Interviewer: The target is a GIY-YIG nuclease family protein from Hyphomicrobiales.

Target sequence: MDWSEFTAVADMKVTGDGNGIHVSITDVVSAQLTETVYVWLDGSGNALRIGTSKPKVSKRLLQYNRYINKALAGLGGGTPLWEANAWLDLVREQTLTAVVHQPPEIATVAGMVRPHLDIERLLIQQLNPRLNRSRR

Starting binder: LDFFYEMLKGRDEDLVELYEEIRAAFGSGDNDEAARARRRSLLNDLLSLMFALDDPVDIAAAIEIYYYFEEALRQQ

Predicted starting complex, target first:
């Protein structure tokens, strides 16, 4: 995979006690980008999860802290426990990297649009990321 | 339900949700290492969220919540 149009913006690491995850912003400029596609990469550059964010991508990426750790604590939420455990297992082995792309606007009959949603859909179809499969 | 609940009406959804988790974690009767680690983790999440908020009212609310619960954590 060629990620040259994407910029690293965050990492995900295991917490100090080994039983949670923590997402930190690593590039404050890219973190402000809106209408983006982001990809969580493993240490080999394989896509683990593809998503979008209409507001600042940092807002979306920081939600991973809350939703994953809530599921790991047995408190439910939108993230299934098997997925939260998969994230935890991955970060126990390696640091994960989020990369972000803000596509250029294109003209449509309804005006200018950034096609971030279409890009997300196409990349999921092309790469079939491990942590997107259960959400189809 | 208290001062923060009224202050947070209509505020940033991530901030409101995080406050509710913080309040629940500090209101639990649990006193073990896992409970203290979760409280610390949630306060770290709030600190991170502060830098992603845009509205000064939301930022001020996040700071007030952080100071209140950081003091509560110190007293445990």
């Amino acid at each position: 995979m060629d990620w040259s149009e994407f910029t690293a913006v965050a990492d995900m690491k295991v917490t100090g006690d080994g039983n949670g995850i923590h997402v930190s912003i690593t590039d404050v400029v890219s973190a402000q980008l809106t209408e983006t596609v982001y990809v969580w990469l493993d240490g080999s550059g394989n896509a683990l999860r593809i998503g979008t964010s209409k507001p600042k991508v940092s807002k979306r990426l920081l939600q991973y802290n809350r939703y994953i750790n809530k599921a790991l604590a047995g408190l439910g939420g939108g993230t299934p426990l098997w997925e939260a455990n998969a994230w935890l297992d991955l970060v126990r082995e390696q640091t994960l990297t989020a990369v972000v792309h803000q596509p250029p606007e294109i003209a449509t009959v309804a005006g200018m649009v950034r096609p971030h949603l279409d890009i997300e859909r196409l990349l999921i179809q092309q790469l079939n990321p491990r942590l997107n499969r259960s959400r189809r | 339900l208290d001062f923060f609940y009224e202050m947070l009406k209509g505020r940033d959804e991530d901030l409101v949700e995080l406050y509710e988790e913080i309040r629940a974690a500090f209101g639990s009767g649990d006193n073990d290492e896992a409970a203290r680690a979760r409280r610390r983790s949630l306060l770290n999440d709030l600190l991170s969220l502060m830098f992603a908020l845009d509205d000064p009212v939301d930022i001020a609310a996040a700071i007030e919540i952080y100071y209140y619960f950081e003091e509560a954590l110190r007293q445990q």

Designer: All structures and binding outcomes here are computed predictions, not measurements.

Interviewer: What does D14E/E17D do to the starting binder?

Designer: Computed binding goes down sharply. In the binder's second helix, D14 forms salt bridges with target K59 and R66 and hydrogen-bonds to Q63, while E17 engages target R66 and Y67. The variant has no reliable pose. Both charges are preserved, so side-chain reach may matter, though either mutation could be responsible.

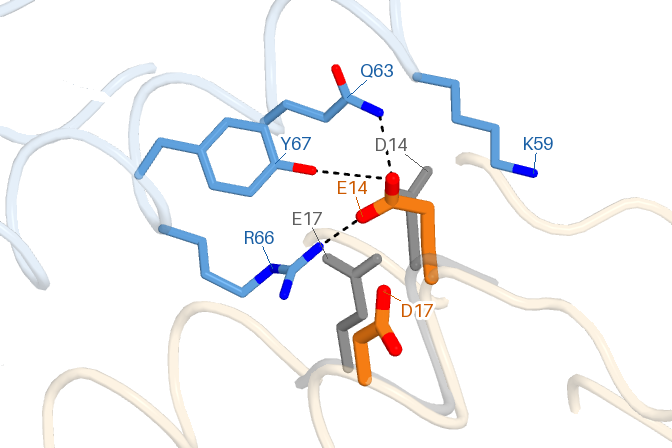
D14E/E17D beside target K59, Q63, R66 and Y67, with old side chains gray, new ones orange and target residues blue. These views use one predicted model apiece and draw its polar contacts as dashes; only those that persist from model to model count as bonds in the text.

Interviewer: And D54T?

Designer: It is predicted to impair binding severely. D54, in a binder loop, pairs with target K56. Neutral threonine cannot make that salt bridge, a plausible cause, although the variant cannot be placed with confidence.

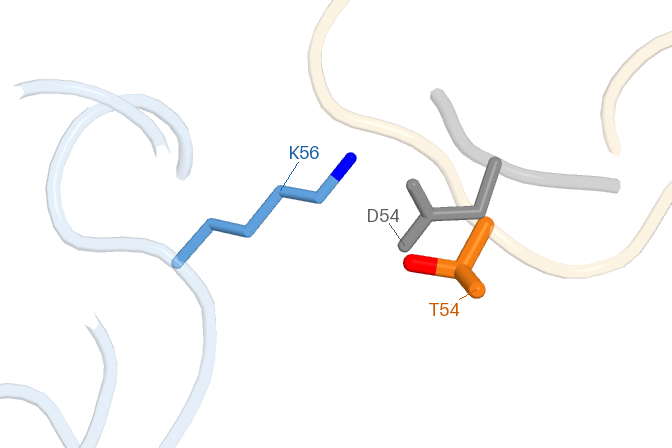
D54T beside target K56.

Interviewer: What happens with E21D?

Designer: Computed binding goes up. In helix 2, E21 lies against target R66 and pairs with its charge. The shorter aspartate bridges to both target R66 and K70, which may explain the gain. Binder D45 and S48 also gain hydrogen bonds to target H22, while binder D14 loses its bridge to R66. This becomes the template, the best design so far, on which mutations are made.

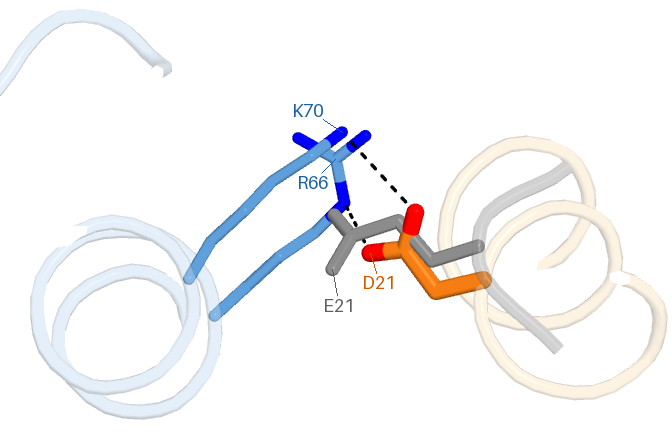
E21D with target R66 and K70.

Interviewer: How does E17N fare on that template?

Designer: Computed binding falls steeply. Binder E17 rests against target R66 in a salt bridge. Asparagine is shorter and uncharged, but there is no trustworthy pose to show whether either difference is responsible.

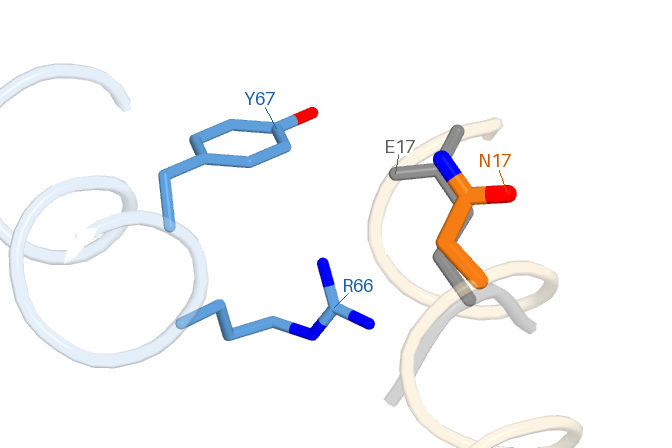
E17N near target R66 and Y67.

Interviewer: What about E17R/A37M?

Designer: The pair is predicted to impair binding greatly. Arginine replaces an acidic partner of target R66, and methionine enlarges a helix 3 residue that only grazes target D17. Repulsion or crowding is conceivable, but the modelled complex is too uncertain to tell.

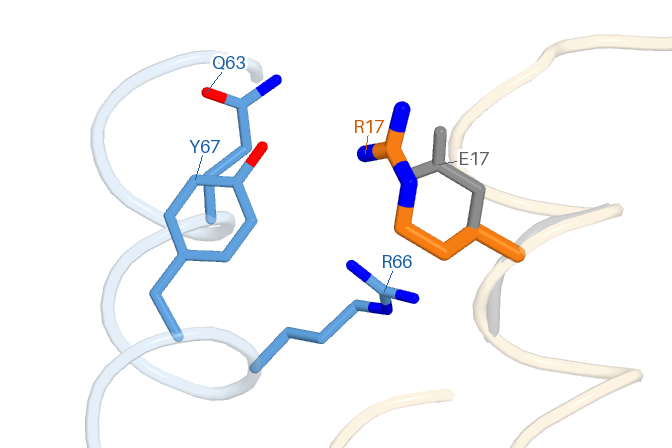
E17R, laid onto the earlier design's pose, near target Q63, R66 and Y67.

Interviewer: And D14Q/A52M?

Designer: Computed binding drops a long way, with no dependable pose. Glutamine removes the charge that binder D14 offers target K59. A52, in helix 3, sits against that same lysine while its backbone hydrogen-bonds to target K56, so methionine may be too bulky there. The effects cannot be separated.

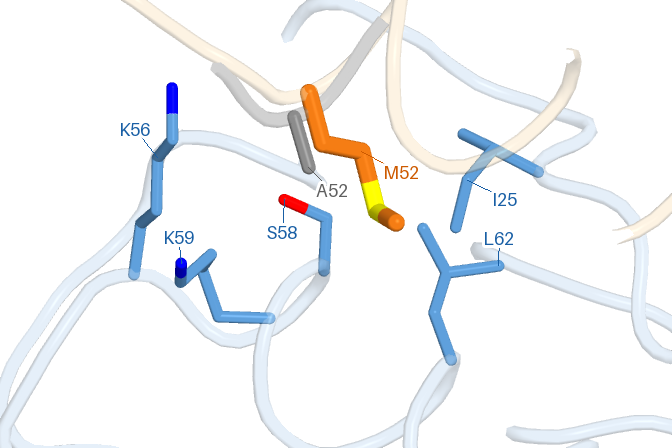
A52M, laid onto the earlier design's pose, among target I25, K56, S58, K59 and L62.

Interviewer: What does E17K do?

Designer: Computed binding stays about level, so the template keeps E17. Lysine loses the salt bridge but still lies against target R66, presumably through its long hydrocarbon stem. A negative charge here therefore looks dispensable, and charge loss alone cannot explain E17N.

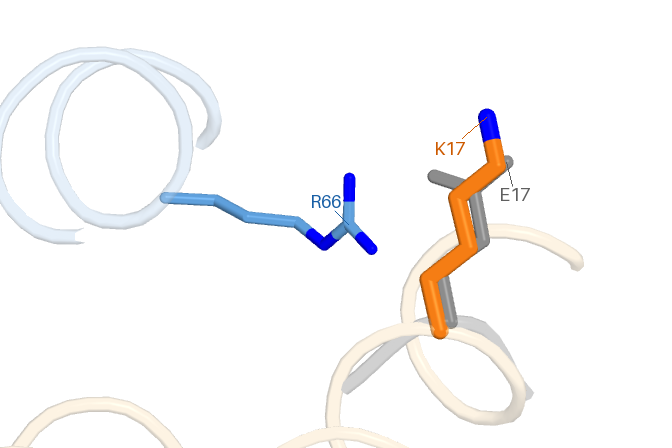
E17K beside target R66.

Interviewer: How about S48Q/A52V?

Designer: Together they are predicted to improve binding, and both join the template. In helix 3, S48 hydrogen-bonds to target H22, whereas the longer glutamine reaches the backbone of target V23 and touches L62. Valine keeps alanine's contacts and adds target S58 and L62. Covering that hydrophobic leucine may help, though neither mutation is isolated. Meanwhile, target R66 trades its salt bridge with binder D21 for one with binder D14.

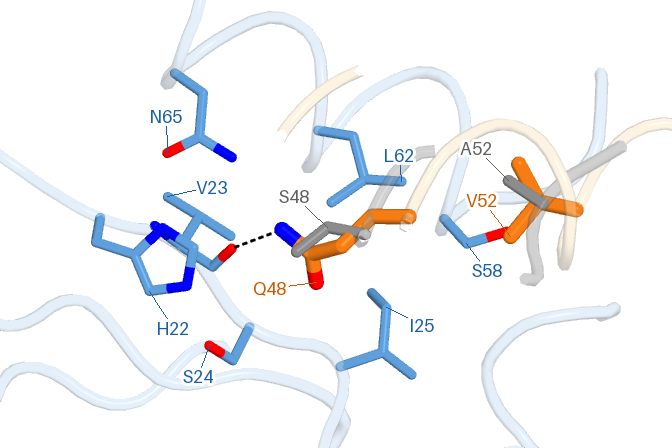
S48Q/A52V with target H22, V23, S58, L62 and their neighbors.

Interviewer: What comes of R38Y?

Designer: Computed binding goes down. R38, in helix 3, touches target L75, while tyrosine spreads across target N69, K70, A73 and L75. That broader contact does not explain the decline.

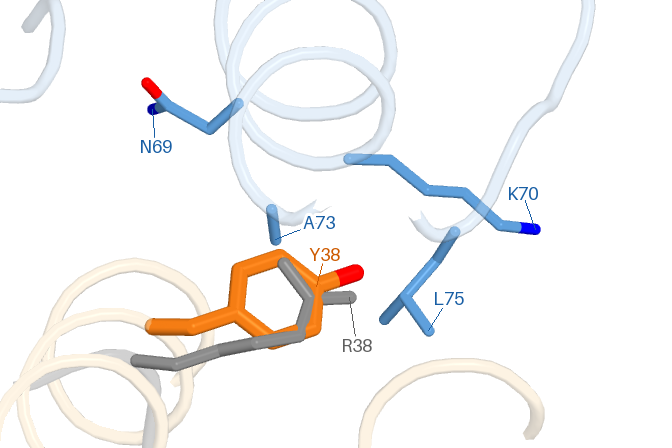
R38Y with target N69, K70, A73 and L75.

Interviewer: And the round with R38Y/S41R/N44A?

Designer: Computed binding rises, and all three enter the template. Tyrosine covers the same patch as before. Binder S41 only brushes target N69, but arginine extends over target T15, G20 and N69 and forms a salt bridge with target D17. Binder position 44 has no lasting contact either way, and binder D21 regains its bridge to target R66. Since R38Y alone is unfavorable, the gain depends on S41R, N44A or both, with arginine's contacts the likelier explanation.

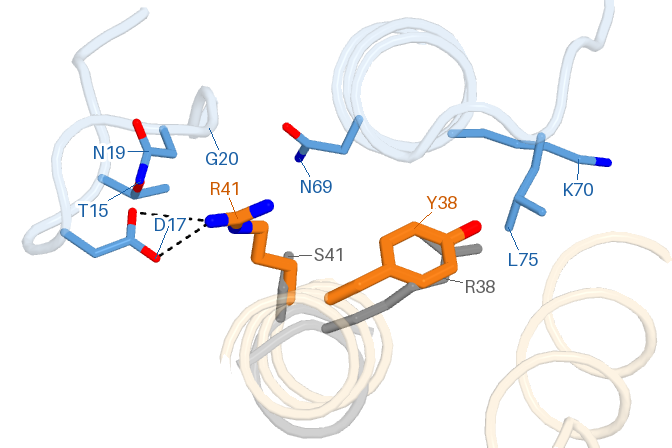
R38Y/S41R with target T15, D17, G20, N69, K70 and L75.

Interviewer: What does D14S/R41L/Q48M give?

Designer: A large fall in computed binding. Serine gives up the bonds to target K59, Q63 and R66. Leucine retains only target T15, losing the bridge to target D17. Methionine touches target S24 and L62 but loses the hydrogen bond to V23. Any of these polar losses could contribute.

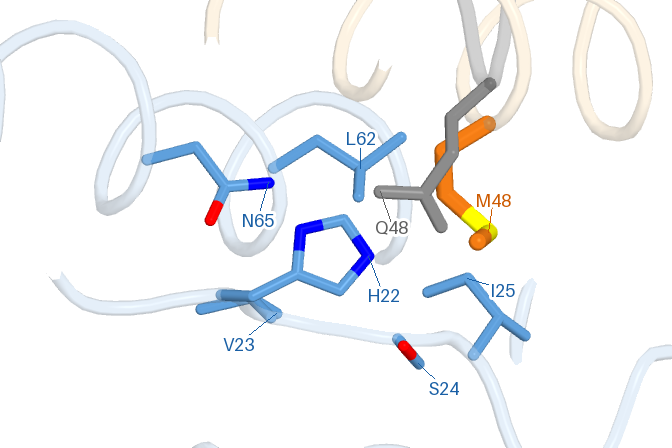
Q48M among target H22, V23, S24, I25, L62 and N65.

Interviewer: And M7A/L18A/D45G?

Designer: Predicted binding hardly moves, and the template stands. Position 7, in helix 1, has no persistent target contact. Binder L18 leans on target R66 and binder D45 on target N65, and their small replacements nearly lose touch. Those contacts seem expendable, though binder Q48 may compensate: it gains target S24 and shifts its hydrogen bond from the backbone of V23 to that of I25.

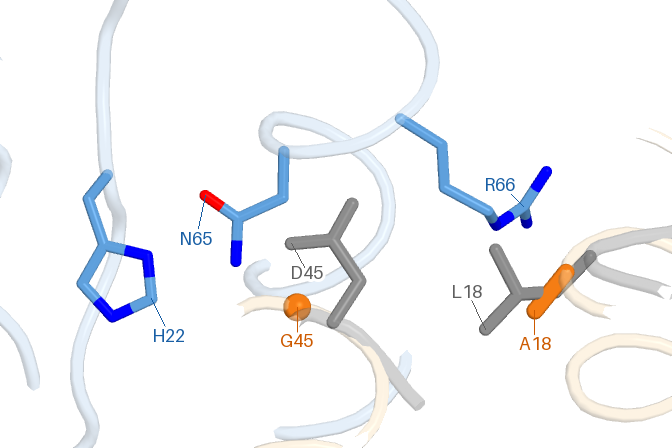
L18A/D45G near target H22, N65 and R66.

Interviewer: What about F3Y?

Designer: Computed binding is essentially unchanged, and F3 stays. Neither ring at this helix 1 position steadily touches the target, so the added hydroxyl presumably finds no partner there.

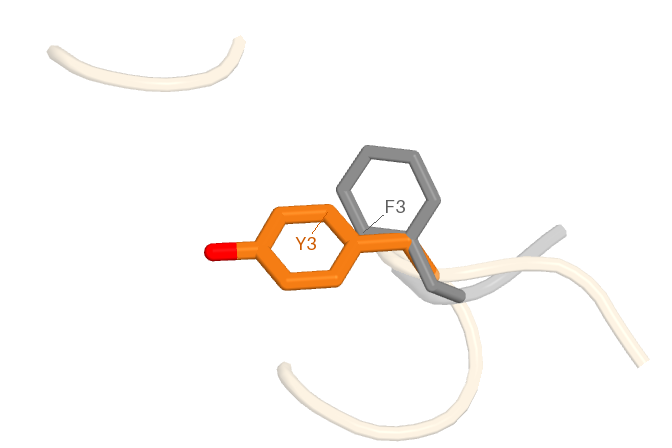
F3Y, with no target residue close enough to be drawn.

Interviewer: How does L18A/R41I/Q48E turn out?

Designer: It is predicted to impair binding heavily. Alanine almost lets go of target R66. Isoleucine keeps target T15 and N69 but loses G20 and D17. Glutamate lies against target H22, S24 and L62, yet lacks glutamine's hydrogen-bond donor and loses the bond to V23. Because L18A is tolerated in an earlier combination, suspicion falls on the other two.

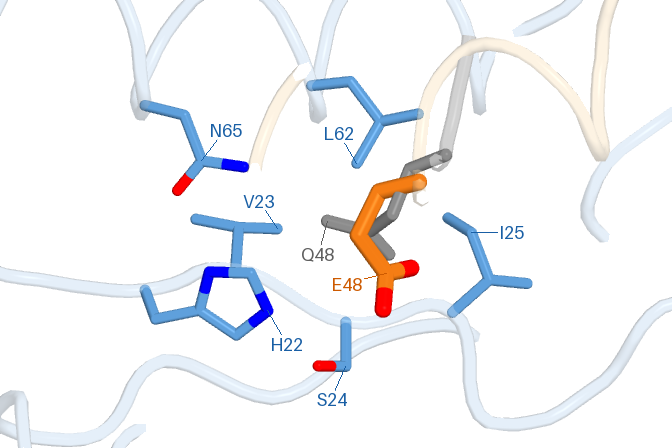
Q48E among target H22, V23, S24, I25, L62 and N65.

Interviewer: And D12E/E17F/A37G?

Designer: Computed binding goes far down. At binder loop position 12, glutamate preserves the bridge to target K59, and position 37 still just skims target D17. Phenylalanine rests on target R66 without a salt bridge, while binder D14 loses target Q63 and binder L18 loses R66. The ring may disturb its neighbors, but this round cannot establish that.

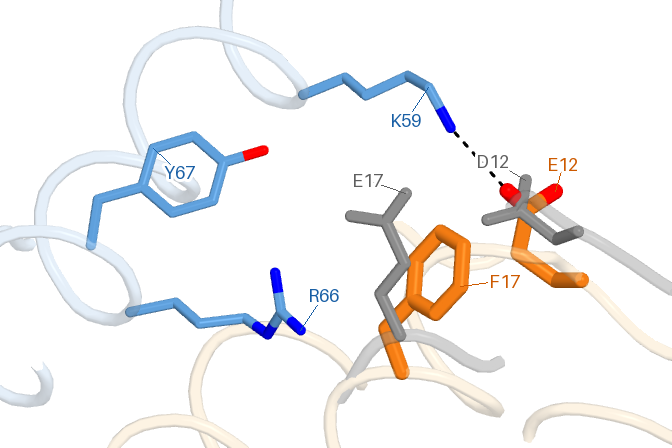
D12E/E17F with target K59, R66 and Y67.

Interviewer: What does F51I change?

Designer: Computed binding holds steady, so it is not adopted. F51, in helix 3, has no stable target contact, and isoleucine scarcely reaches target V28, suggesting a peripheral position.

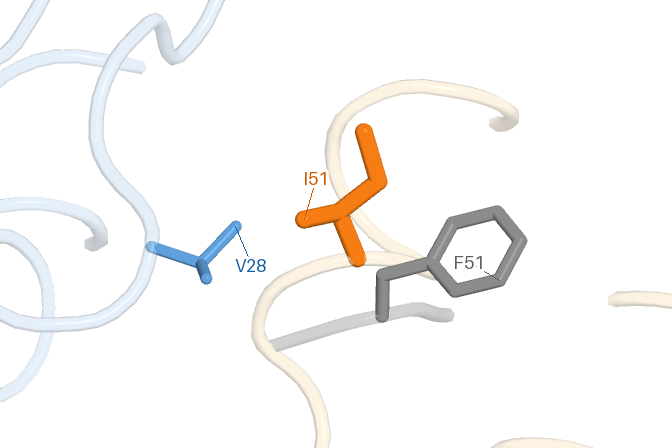
F51I near target V28.

Interviewer: And A34K?

Designer: Predicted binding is much the same, and the template keeps alanine. Lysine reaches from helix 3 to target A73, a contact alanine lacks, but apparently one worth little.

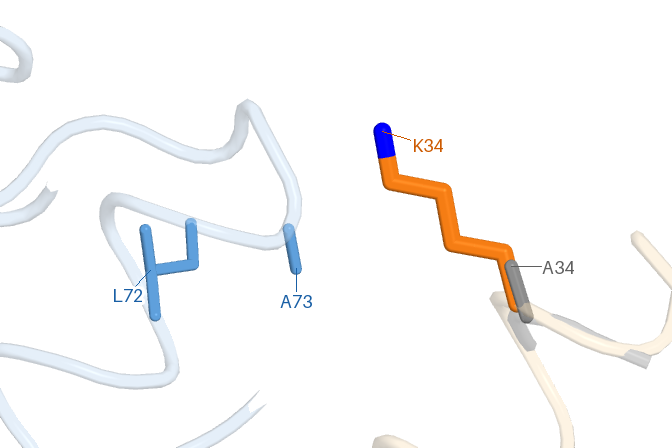
A34K near target L72 and A73.

Interviewer: What about E17D/D45S/V52T?

Designer: Computed binding shows no real change, so none is kept. The new aspartate touches target R66 without glutamate's salt bridge, and serine largely withdraws from target N65. Threonine keeps valine's backbone bond to target K56 but trades L62 for S58 and K59, hydrogen-bonding to the latter. Gains and losses may cancel. Tolerance of E17D here points toward D14E as the first round's problem, although the surrounding sequence differs.

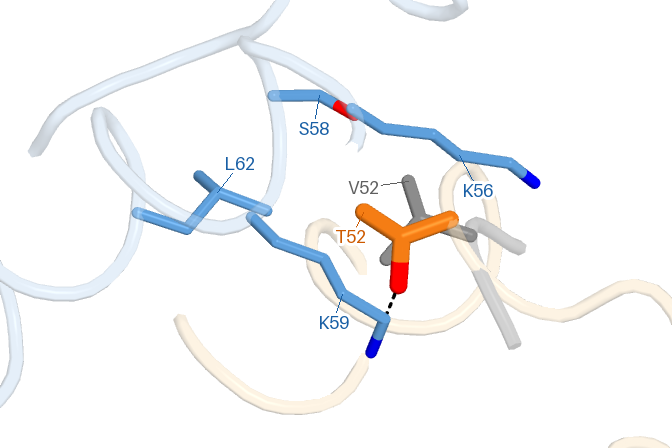
V52T with target K56, S58, K59 and L62.

Interviewer: Which design comes out best overall?

Designer: The template carrying E21D/R38Y/S41R/N44A/S48Q/A52V. Its computed binding is far above the starting binder's, and its interface is predicted with confidence.

Final sequence: LDFFYEMLKGRDEDLVELYEDIRAAFGSGDNDEAARAYRRRLLADLLQLMFVLDDPVDIAAAIEIYYYFEEALRQQ

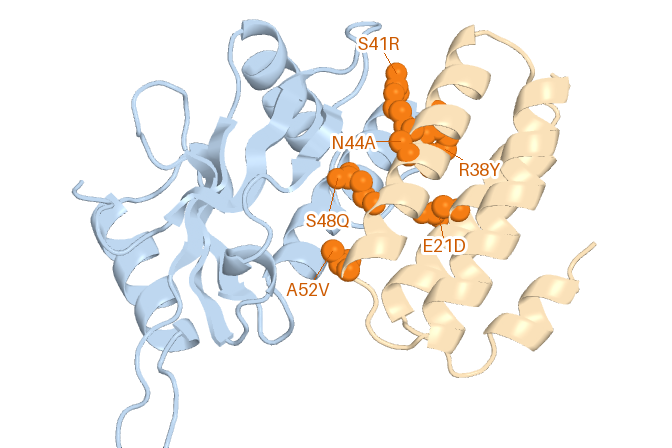
The final complex, with the target pale blue, the binder pale orange and side chains that differ from the start as orange spheres.

Interviewer: What does this target want from a binder?

Designer: The predictions favor acidic residues facing its basic patch: binder D12 and D14 at target K59, binder D14 and D21 at target R66, D21 also at target K70, and binder D54 at target K56.

Along binder helix 3, they favor arginine at 41 to reach target D17, glutamine at 48 to hydrogen-bond with the target's strand backbone, and a compact residue such as valine at 52, beside target L62. Binder Y38 covers the patch around target A73 and L75, but is favored only in company with S41R/N44A.

They argue against threonine at binder 54 and, on evidence from combined mutations only, against replacing D14, R41 or Q48 or putting methionine at 52. Binder position 17 follows no simple charge rule: lysine is tolerated, asparagine is not, and arginine and phenylalanine appear only in unfavorable combinations. The changes tried at binder 3, 7, 34, 45 and 51 leave predicted binding about level, and extra contact alone does not reliably raise it.